The target, a PqqD family protein from Lysinibacillus: MRVKKSKYLLSYKEEDEYLIINIYTNQIYALDKFSSFIWEEFDKTPIVSDISKLIAKRTNEDILIIQKDLDGFLNSLSKGGLIKFV

The starting binder, a nanobody (VHH): EVQLVESGGGLVQPGGSLRLSCAASGFTFKDEDLSWVRQAPGKGLEWIGRIYTDGTTDYNPSLKSLVTISRDNSKNTLYLQMNSLRAEDTATYYCATLLQVGPGIGEIYWGQGTTVTVSS

Predicted complex (target, then binder):
Amino acid sequence: MRVKKSKYLLSYKEEDEYLIINIYTNQIYALDKFSSFIWEEFDKTPIVSDISKLIAKRTNEDILIIQKDLDGFLNSLSKGGLIKFV
Amino acid sequence: EVQLVESGGGLVQPGGSLRLSCAASGFTFKDEDLSWVRQAPGKGLEWIGRIYTDGTTDYNPSLKSLVTISRDNSKNTLYLQMNSLRAEDTATYYCATLLQVGPGIGEIYWGQGTTVTVSS
């Protein structure tokens, strides 16, 4: 399963945190530092299982906990129209 | 439905004072930090300041001597007191809050704004 960023977004980065505007909905989203890192990573590592593995290496967390948290995050991005699953 | 409604704007002479209000509904006001931002005609957004749930405040250093932010949790209302107003303070003033919608992601809600015009 792959993540694709929506094409109608404006993004701004300040202090390692993104502010993302969905141009179609005019809704504005703020990502914390870790979520902003994941957001940037989609451009290089769009496959969800690979993102989970990358996070596990960086955090030394249990892969099952990471998968659950990543699923929650990705679903929130999808509900906001920020990503699609392909 | 989350709503933020600003009021109290209008025409004021240079050197004057004005208090803006932001009435909030649709979320637990006492549990959220709130912010004031402004946009002068033809300019970008400028952050004014933020009030935390414990009542402490952070201000834009360039505006700190001119503004005071306060909150009344019993009325779900945020306030912006502005003093010694100048022509460059002419702007639309917005209140804003960040509500979490998932792990590591929040959605920013804004009011429609209230317009302040500082002119002789």

The site combined a target strand, Asn26 to Leu31, with the loop residue Asp32 and helical surfaces around Ser35 and Phe73. The nanobody's CDR3 loop lay along that strand, with backbone hydrogen bonds joining binder Gly104, Gly106 and Ile108 to target Asp32, Ala30 and Ile28, respectively. Binder Ile105 reached between strand and helix, while Trp110 of the framework rested on target Ile28. Residues are numbered sequentially along each chain, without an antibody numbering scheme. Every structure and binding effect described here was predicted by computation, not measured.

Trial 1 introduced p.Gly104Ser in CDR3 and came out far behind the starting design in the prediction. The glycine had made backbone hydrogen bonds to target Asp32 and Ser35. Serine permits fewer backbone conformations and may have disturbed that arrangement, but the variant could not be placed reliably on the target, so its contacts were unknown. The starting design remained the baseline, the best design so far.

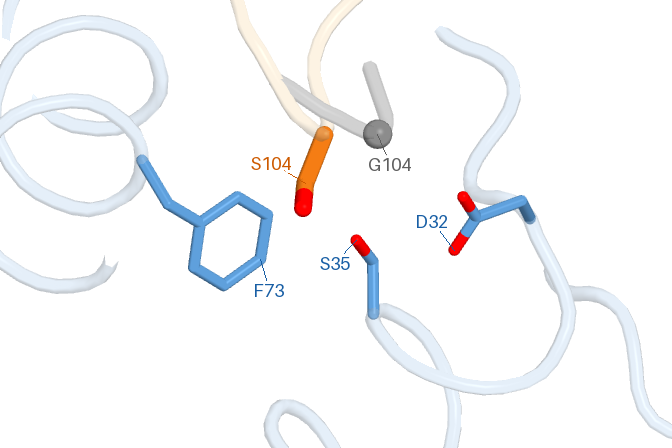
The p.Gly104Ser variant laid onto the baseline pose near target Asp32, Ser35 and Phe73, with the old side chain gray, the new one orange and target residues blue. These views use one predicted model apiece and draw its polar contacts as dashes; only those that persist from model to model count as bonds in the text.

Trial 2 paired p.Gly104Ser with p.Gly106Asp and underperformed heavily in silico. Binder Gly106 had shared a backbone hydrogen bond with target Ala30. An aspartate there might be repelled by the nearby target Asp32, although no dependable complex emerged to show it. Since the serine had already been costly alone, the aspartate's share could not be judged.

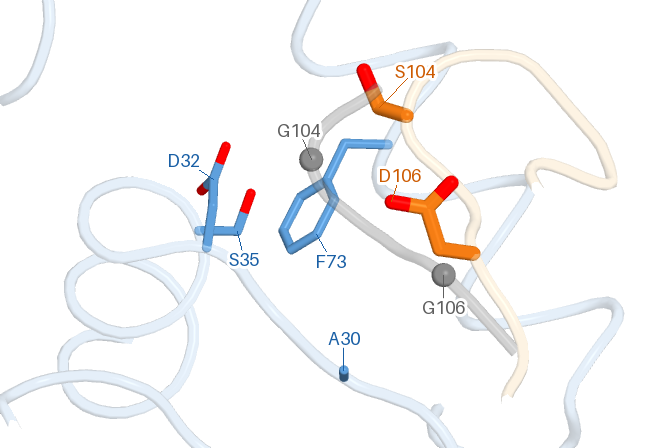
The p.Gly104Ser and p.Gly106Asp variant laid onto the baseline pose beside target Ala30, Asp32 and Ser35.

Trial 3 combined p.Leu98Tyr, p.Ile105Val and p.Ile108Tyr, all in CDR3, and was predicted to diminish binding greatly. In the baseline, binder Leu98 touched target Ala30, Ile108 lay against target Ile28, and Ile105 nestled among target Tyr29, Leu31, Phe73 and Leu77. The tyrosines added bulk and polar hydroxyls to this hydrophobic contact, while valine took volume away. The variant's position was uncertain, and no single substitution could be blamed.

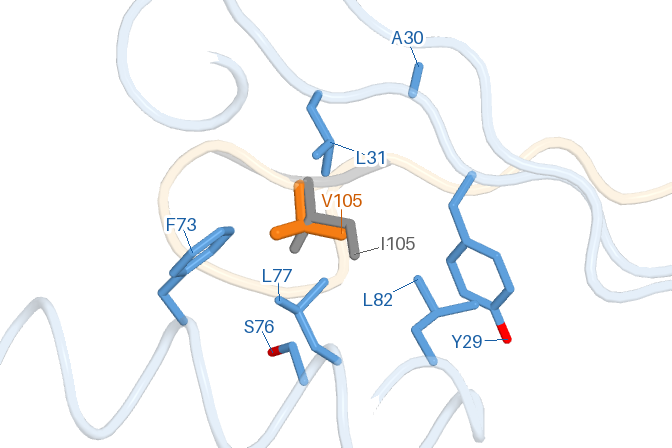
The p.Ile105Val substitution among target Tyr29, Leu31, Phe73 and Leu77.

Trial 4 made the CDR3 substitution p.Val101Lys, which fell far behind in the prediction. Binder Val101 had formed a backbone hydrogen bond to target Ser76, something lysine could in principle also do, so that contact did not explain the result. Perhaps a flexible, charged side chain supported the loop's shape less well than a branched, hydrophobic one. There was no trustworthy pose in which to check.

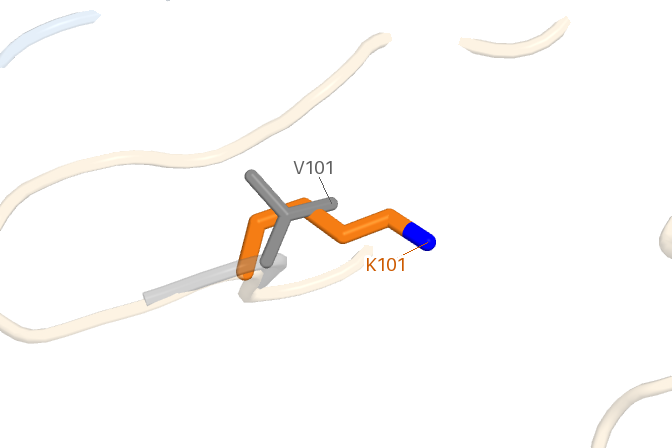
The p.Val101Lys substitution, with no target residue near enough to be drawn.

Trial 5 tested p.Ile105Val alone, and it underperformed the baseline in silico. Valine keeps isoleucine's branching but is one carbon smaller. Although the new contacts were unresolved, a reasonable inference is that it filled the hydrophobic patch of target Tyr29, Leu31, Phe73 and Leu77 less completely. The setback was milder than in trial 3, suggesting that one or both tyrosines had added to the loss there.

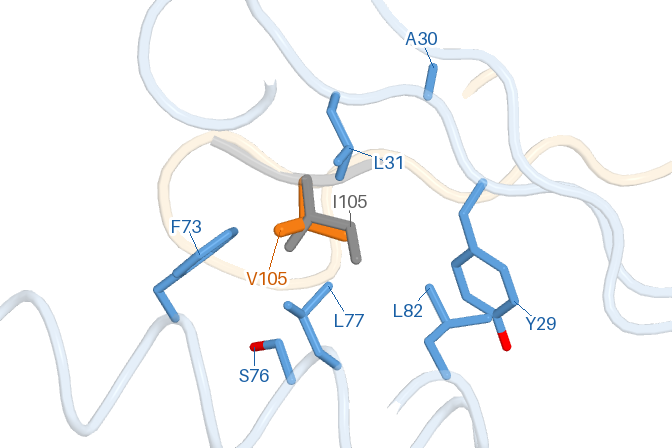
The p.Ile105Val substitution facing target Tyr29, Leu31, Phe73, Leu77 and Leu82.

Trial 6 brought together p.Pro103Asn, p.Glu107Asp and p.Ile108Pro in CDR3, and predicted binding dropped sharply. Binder Pro103 had rested on target Gly72, while Glu107 had hydrogen-bonded to target Gln27 and lain against it and Tyr29. Binder Ile108 had paired its backbone with target Ile28. Proline lacks an amide hydrogen and fits strands poorly, making it a plausible culprit, but the substitutions were not separated and the model settled on no clear binding mode.

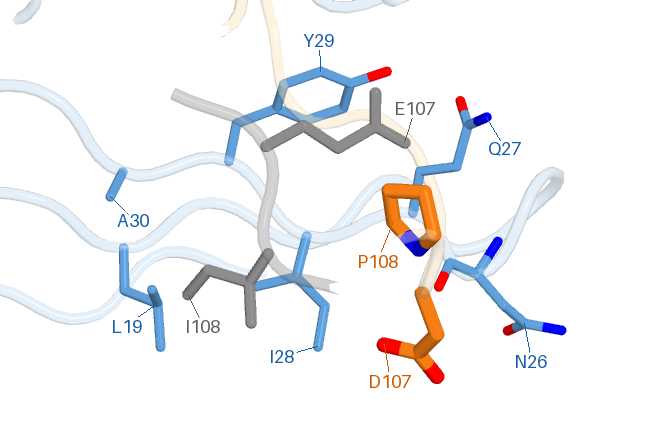
The p.Glu107Asp and p.Ile108Pro substitutions laid onto the baseline pose along target Gln27, Ile28 and Tyr29.

Trial 7 carried p.Gly102Thr, p.Ile105Val and p.Glu107Tyr, and finished far behind in silico. Binder Gly102, also in CDR3, had only grazed target Ser76. Threonine may have restricted the loop there, and tyrosine put a rigid ring where a flexible chain had met target Gln27 and Tyr29. Either could have compounded the cost of the valine, but the predicted complex was too uncertain to tell.

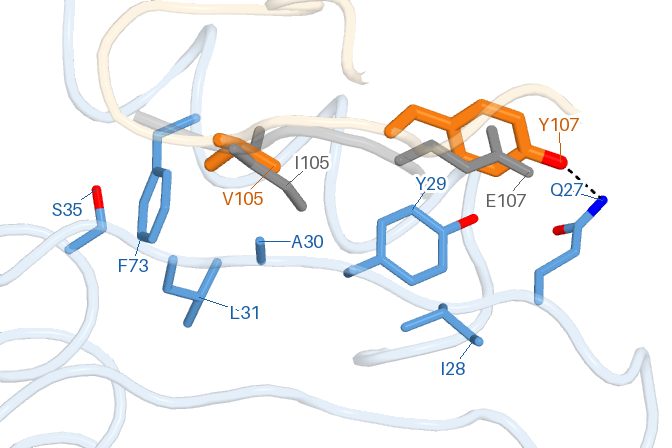
The p.Ile105Val and p.Glu107Tyr substitutions with target Gln27, Tyr29, Leu31 and Phe73.

Trial 8, p.Gly104Leu, was predicted to diminish binding by a large margin. As with serine, no reliable pose replaced the one in which the glycine bonded to target Asp32 and Ser35. Leucine offers those polar residues no side-chain hydrogen bond, so it may have cost the loop flexibility without a compensating interaction.

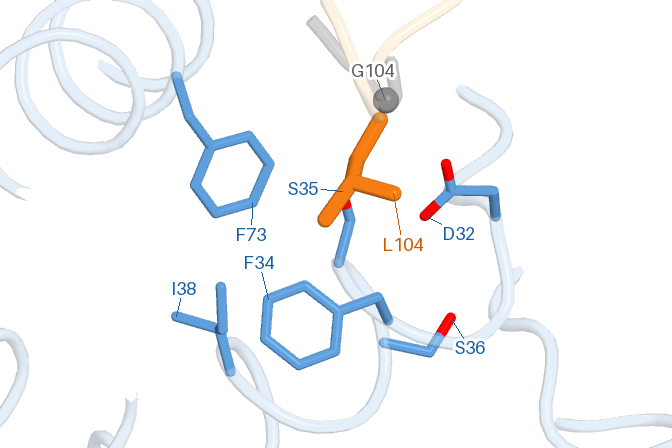
The p.Gly104Leu variant laid onto the baseline pose near target Asp32, Phe34 and Ser35.

Trial 9 joined p.Val101Thr, p.Glu107Val and p.Ile108Val, and came out behind in the prediction. Valine at binder position 107 could not reproduce glutamate's side-chain hydrogen bond to target Gln27, and at 108 it offered less surface to target Ile28. Threonine kept the shape of binder Val101 while adding polarity. Thinner packing along the strand was one possible cause, though the variant's placement remained in doubt.

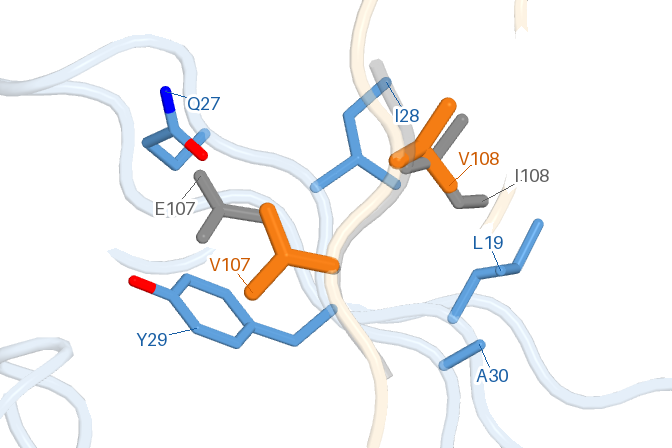
The p.Glu107Val and p.Ile108Val substitutions beside target Gln27, Ile28 and Tyr29.

Trial 10 combined p.Val101Ile with p.Gly104Arg and strongly underperformed in silico. The original residues had both bonded through their backbones, Val101 to target Ser76 and Gly104 to target Asp32 and Ser35. Arginine was much the more drastic change, at a position that had already proved sensitive, so it was the likelier cause. It was not tested alone, however, and no new contacts could be assigned.

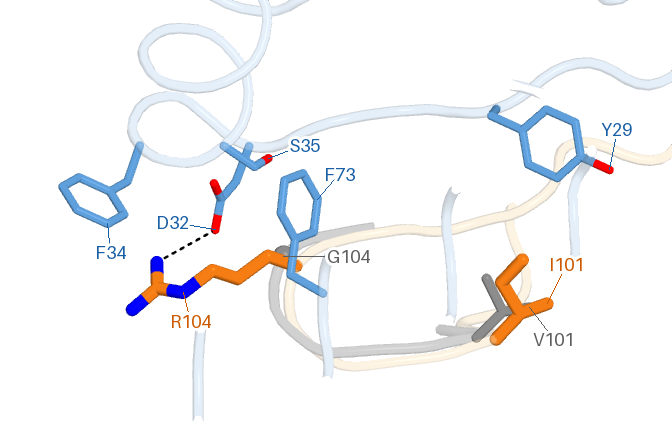
The p.Val101Ile and p.Gly104Arg substitutions with target Tyr29, Asp32, Phe34 and Ser35.

Trial 11 introduced p.Glu107Arg and came out ahead in the prediction. The arginine lay against target Gln27 and Tyr29, as the glutamate had, but lacked the hydrogen bond to Gln27, which was evidently dispensable. Its long chain and flat guanidinium group may suit an amide and an aromatic ring better, and the charge reversal may also have helped. The contacts alone did not establish why. Arg107 was carried forward in the new baseline.

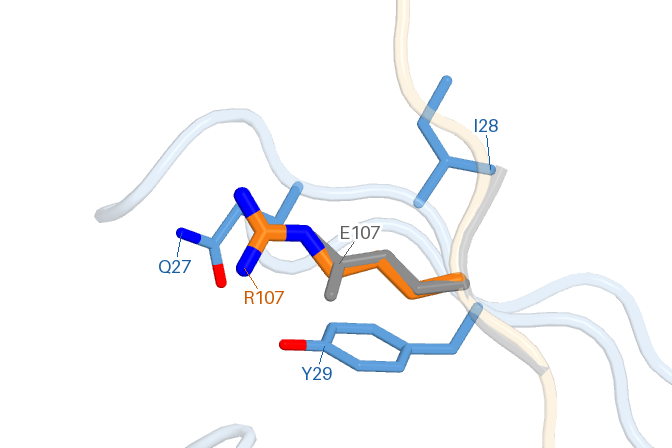
The p.Glu107Arg substitution beside target Gln27, Ile28 and Tyr29.

Trial 12 added p.Pro103Trp, p.Gly106Trp and p.Ile108Phe, and outperformed that baseline in silico. Binder Pro103 had been touching target Gly72 and Phe73, whereas Trp103 reached target Phe34, Ile38 and Phe73. Binder Trp106 kept the backbone hydrogen bond to target Ala30 and laid its side chain over Ala30 and Asp32. Binder Phe108 preserved both the backbone bond and the packing with target Ile28.

The aromatic rings appeared to cover more of the target while leaving the strand pairing intact. The gain belonged to the set, since none was tested separately, and all three substitutions entered the baseline.

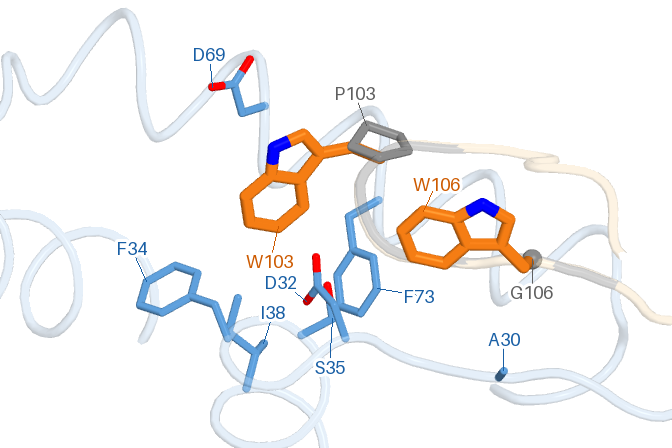
The p.Pro103Trp and p.Gly106Trp substitutions with target Ala30, Asp32, Phe34, Ile38 and Phe73.

Trial 13 paired p.Gln100Arg with p.Gly104His and was predicted to boost binding. Binder position 100, in CDR3, had no persistent contact with the target before or after. His104 retained the backbone hydrogen bond to target Ser35, exchanged glycine's backbone-to-backbone link with target Asp32 for another hydrogen bond to that residue, and pressed against Asp32 and Phe34. Next door, binder Trp103 left target Ile38 and gained Asp69 and Leu70.

Histidine's ring is both polar and aromatic, which may suit a spot between an aspartate and a phenylalanine better than serine, leucine or arginine did. Those residues had been tried in the starting loop, however, and Arg100 could have contributed indirectly. Both substitutions were kept in the baseline.

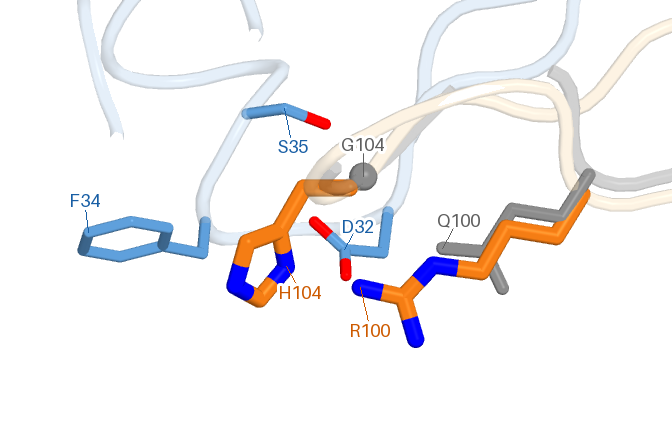
The p.Gln100Arg and p.Gly104His substitutions with target Asp32, Phe34 and Ser35.

Trial 14 made p.Trp103Tyr, which fell behind the baseline in the prediction. Tyrosine formed a hydrogen bond to target Asp69 and stayed against Asp69 and Phe73, but lost tryptophan's contacts with target Phe34 and Leu70. Elsewhere, binder His104 gained packing with target Ser35, while binder Ile105 lost touch with target Phe73. The new hydrogen bond apparently did not repay the loss of hydrophobic coverage, and Trp103 stayed.

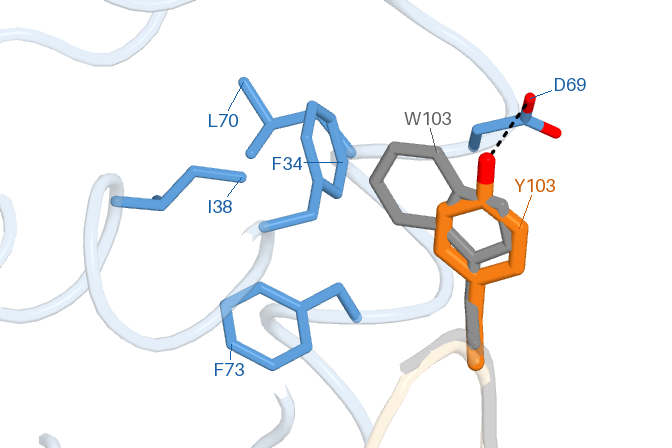
The p.Trp103Tyr substitution among target Phe34, Asp69, Leu70 and Phe73.

Trial 15 tested p.Val101Ile alone and came out about level in silico. In this baseline, binder Val101 only brushed target Tyr29 and Ser76. Isoleucine made fuller contact with Tyr29, yet brought no clear predicted benefit, so valine was retained. This tolerance also pointed toward the arginine as the problem in trial 10, although the surrounding loop had since changed.

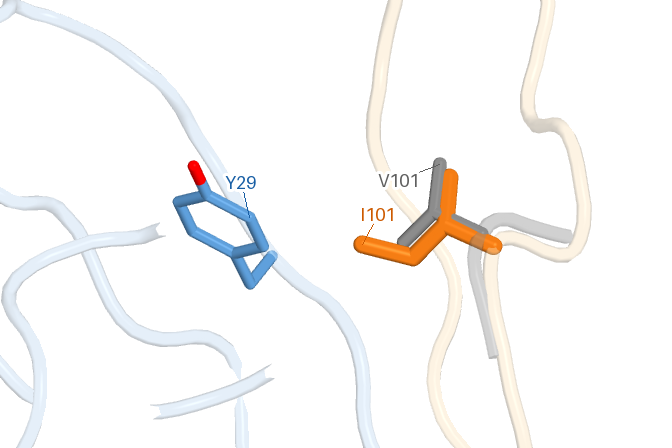
The p.Val101Ile substitution next to target Tyr29.

Trial 16 combined p.Trp103Arg, p.Trp106Ile and p.Phe108Asn, and was predicted to diminish binding severely. Binder Trp103 had covered target Phe34, Asp69, Leu70 and Phe73, Trp106 had covered target Ala30 and Asp32, and Phe108 had lain on target Ile28. Replacing these rings with a charged, a smaller aliphatic and a polar side chain probably removed much of that packing. No convincing complex was found, and the individual costs remained unknown.

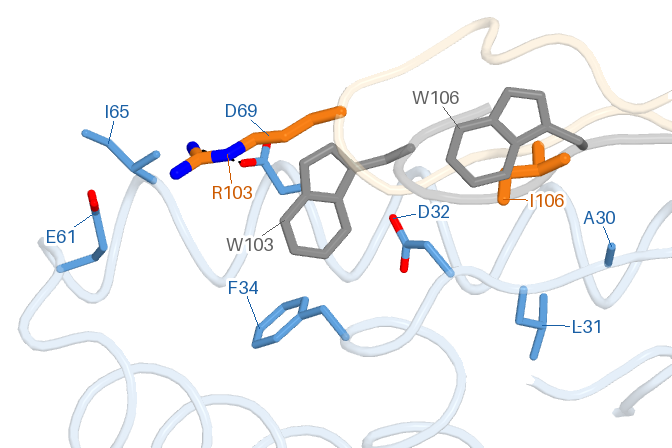
The p.Trp103Arg and p.Trp106Ile substitutions with target Ala30, Asp32, Phe34 and Asp69.

Trial 17 introduced p.Arg107Trp and underperformed by a wide margin in silico. The arginine had rested along target Gln27 and Tyr29, whereas the tryptophan variant could not be positioned with any certainty. A broad, rigid ring may fit there less well than a flexible chain, or the positive charge may have mattered. Aromatic bulk was therefore not favored everywhere along the loop.

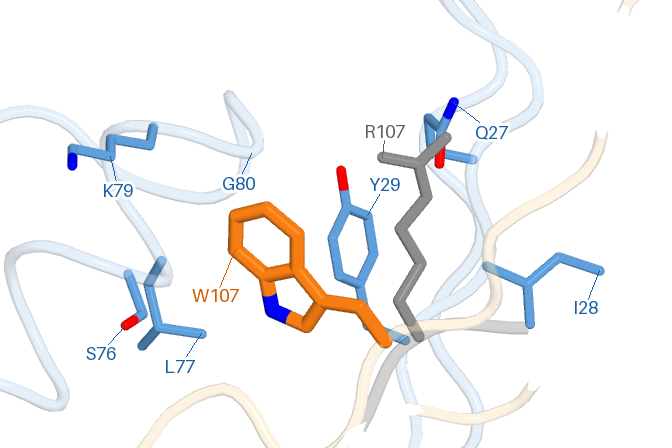
The p.Arg107Trp substitution near target Gln27, Tyr29, Ser76 and Leu77.

The best design overall was the baseline established in trial 13, which came out far ahead of the starting nanobody in the prediction and had a confidently modelled interface. It carried p.Gln100Arg, p.Pro103Trp, p.Gly104His, p.Gly106Trp, p.Glu107Arg and p.Ile108Phe.

Its sequence: EVQLVESGGGLVQPGGSLRLSCAASGFTFKDEDLSWVRQAPGKGLEWIGRIYTDGTTDYNPSLKSLVTISRDNSKNTLYLQMNSLRAEDTATYYCATLLRVGWHIWRFYWGQGTTVTVSS

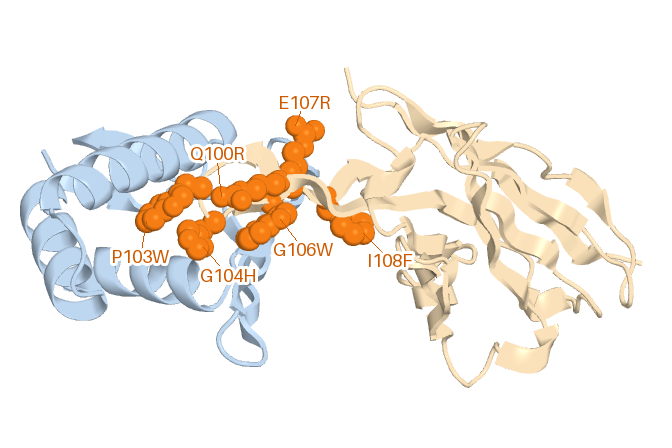
The whole final complex, with the target pale blue, the binder pale orange and the side chains that differ from the start as orange spheres.

Against this target, the predictions favored a CDR3 that paired its backbone with the target strand, through binder positions 106 and 108, and covered the neighboring hydrophobic surface. The clearest side-chain preferences were tryptophan over tyrosine at 103, against target Phe34, Leu70 and Phe73; isoleucine over valine at 105, among target Tyr29, Leu31, Phe73 and Leu77; and arginine over glutamate or tryptophan at 107, along target Gln27 and Tyr29. Binder His104 beside target Asp32 and Phe34, and the aromatic Trp106 and Phe108 over the strand, were favored as parts of combinations. Binder Leu98 and Trp110 completed the packing on target Ala30 and Ile28, while Arg100 had no demonstrated role.

The predictions argued against lysine at binder position 101, where valine or isoleucine served, and against serine or leucine at 104, at least in the starting loop. Combinations placing proline or asparagine at 108 also fared poorly. Keeping the backbone pairing and broad, well-fitted packing appeared to matter more than gaining or preserving a particular side-chain hydrogen bond.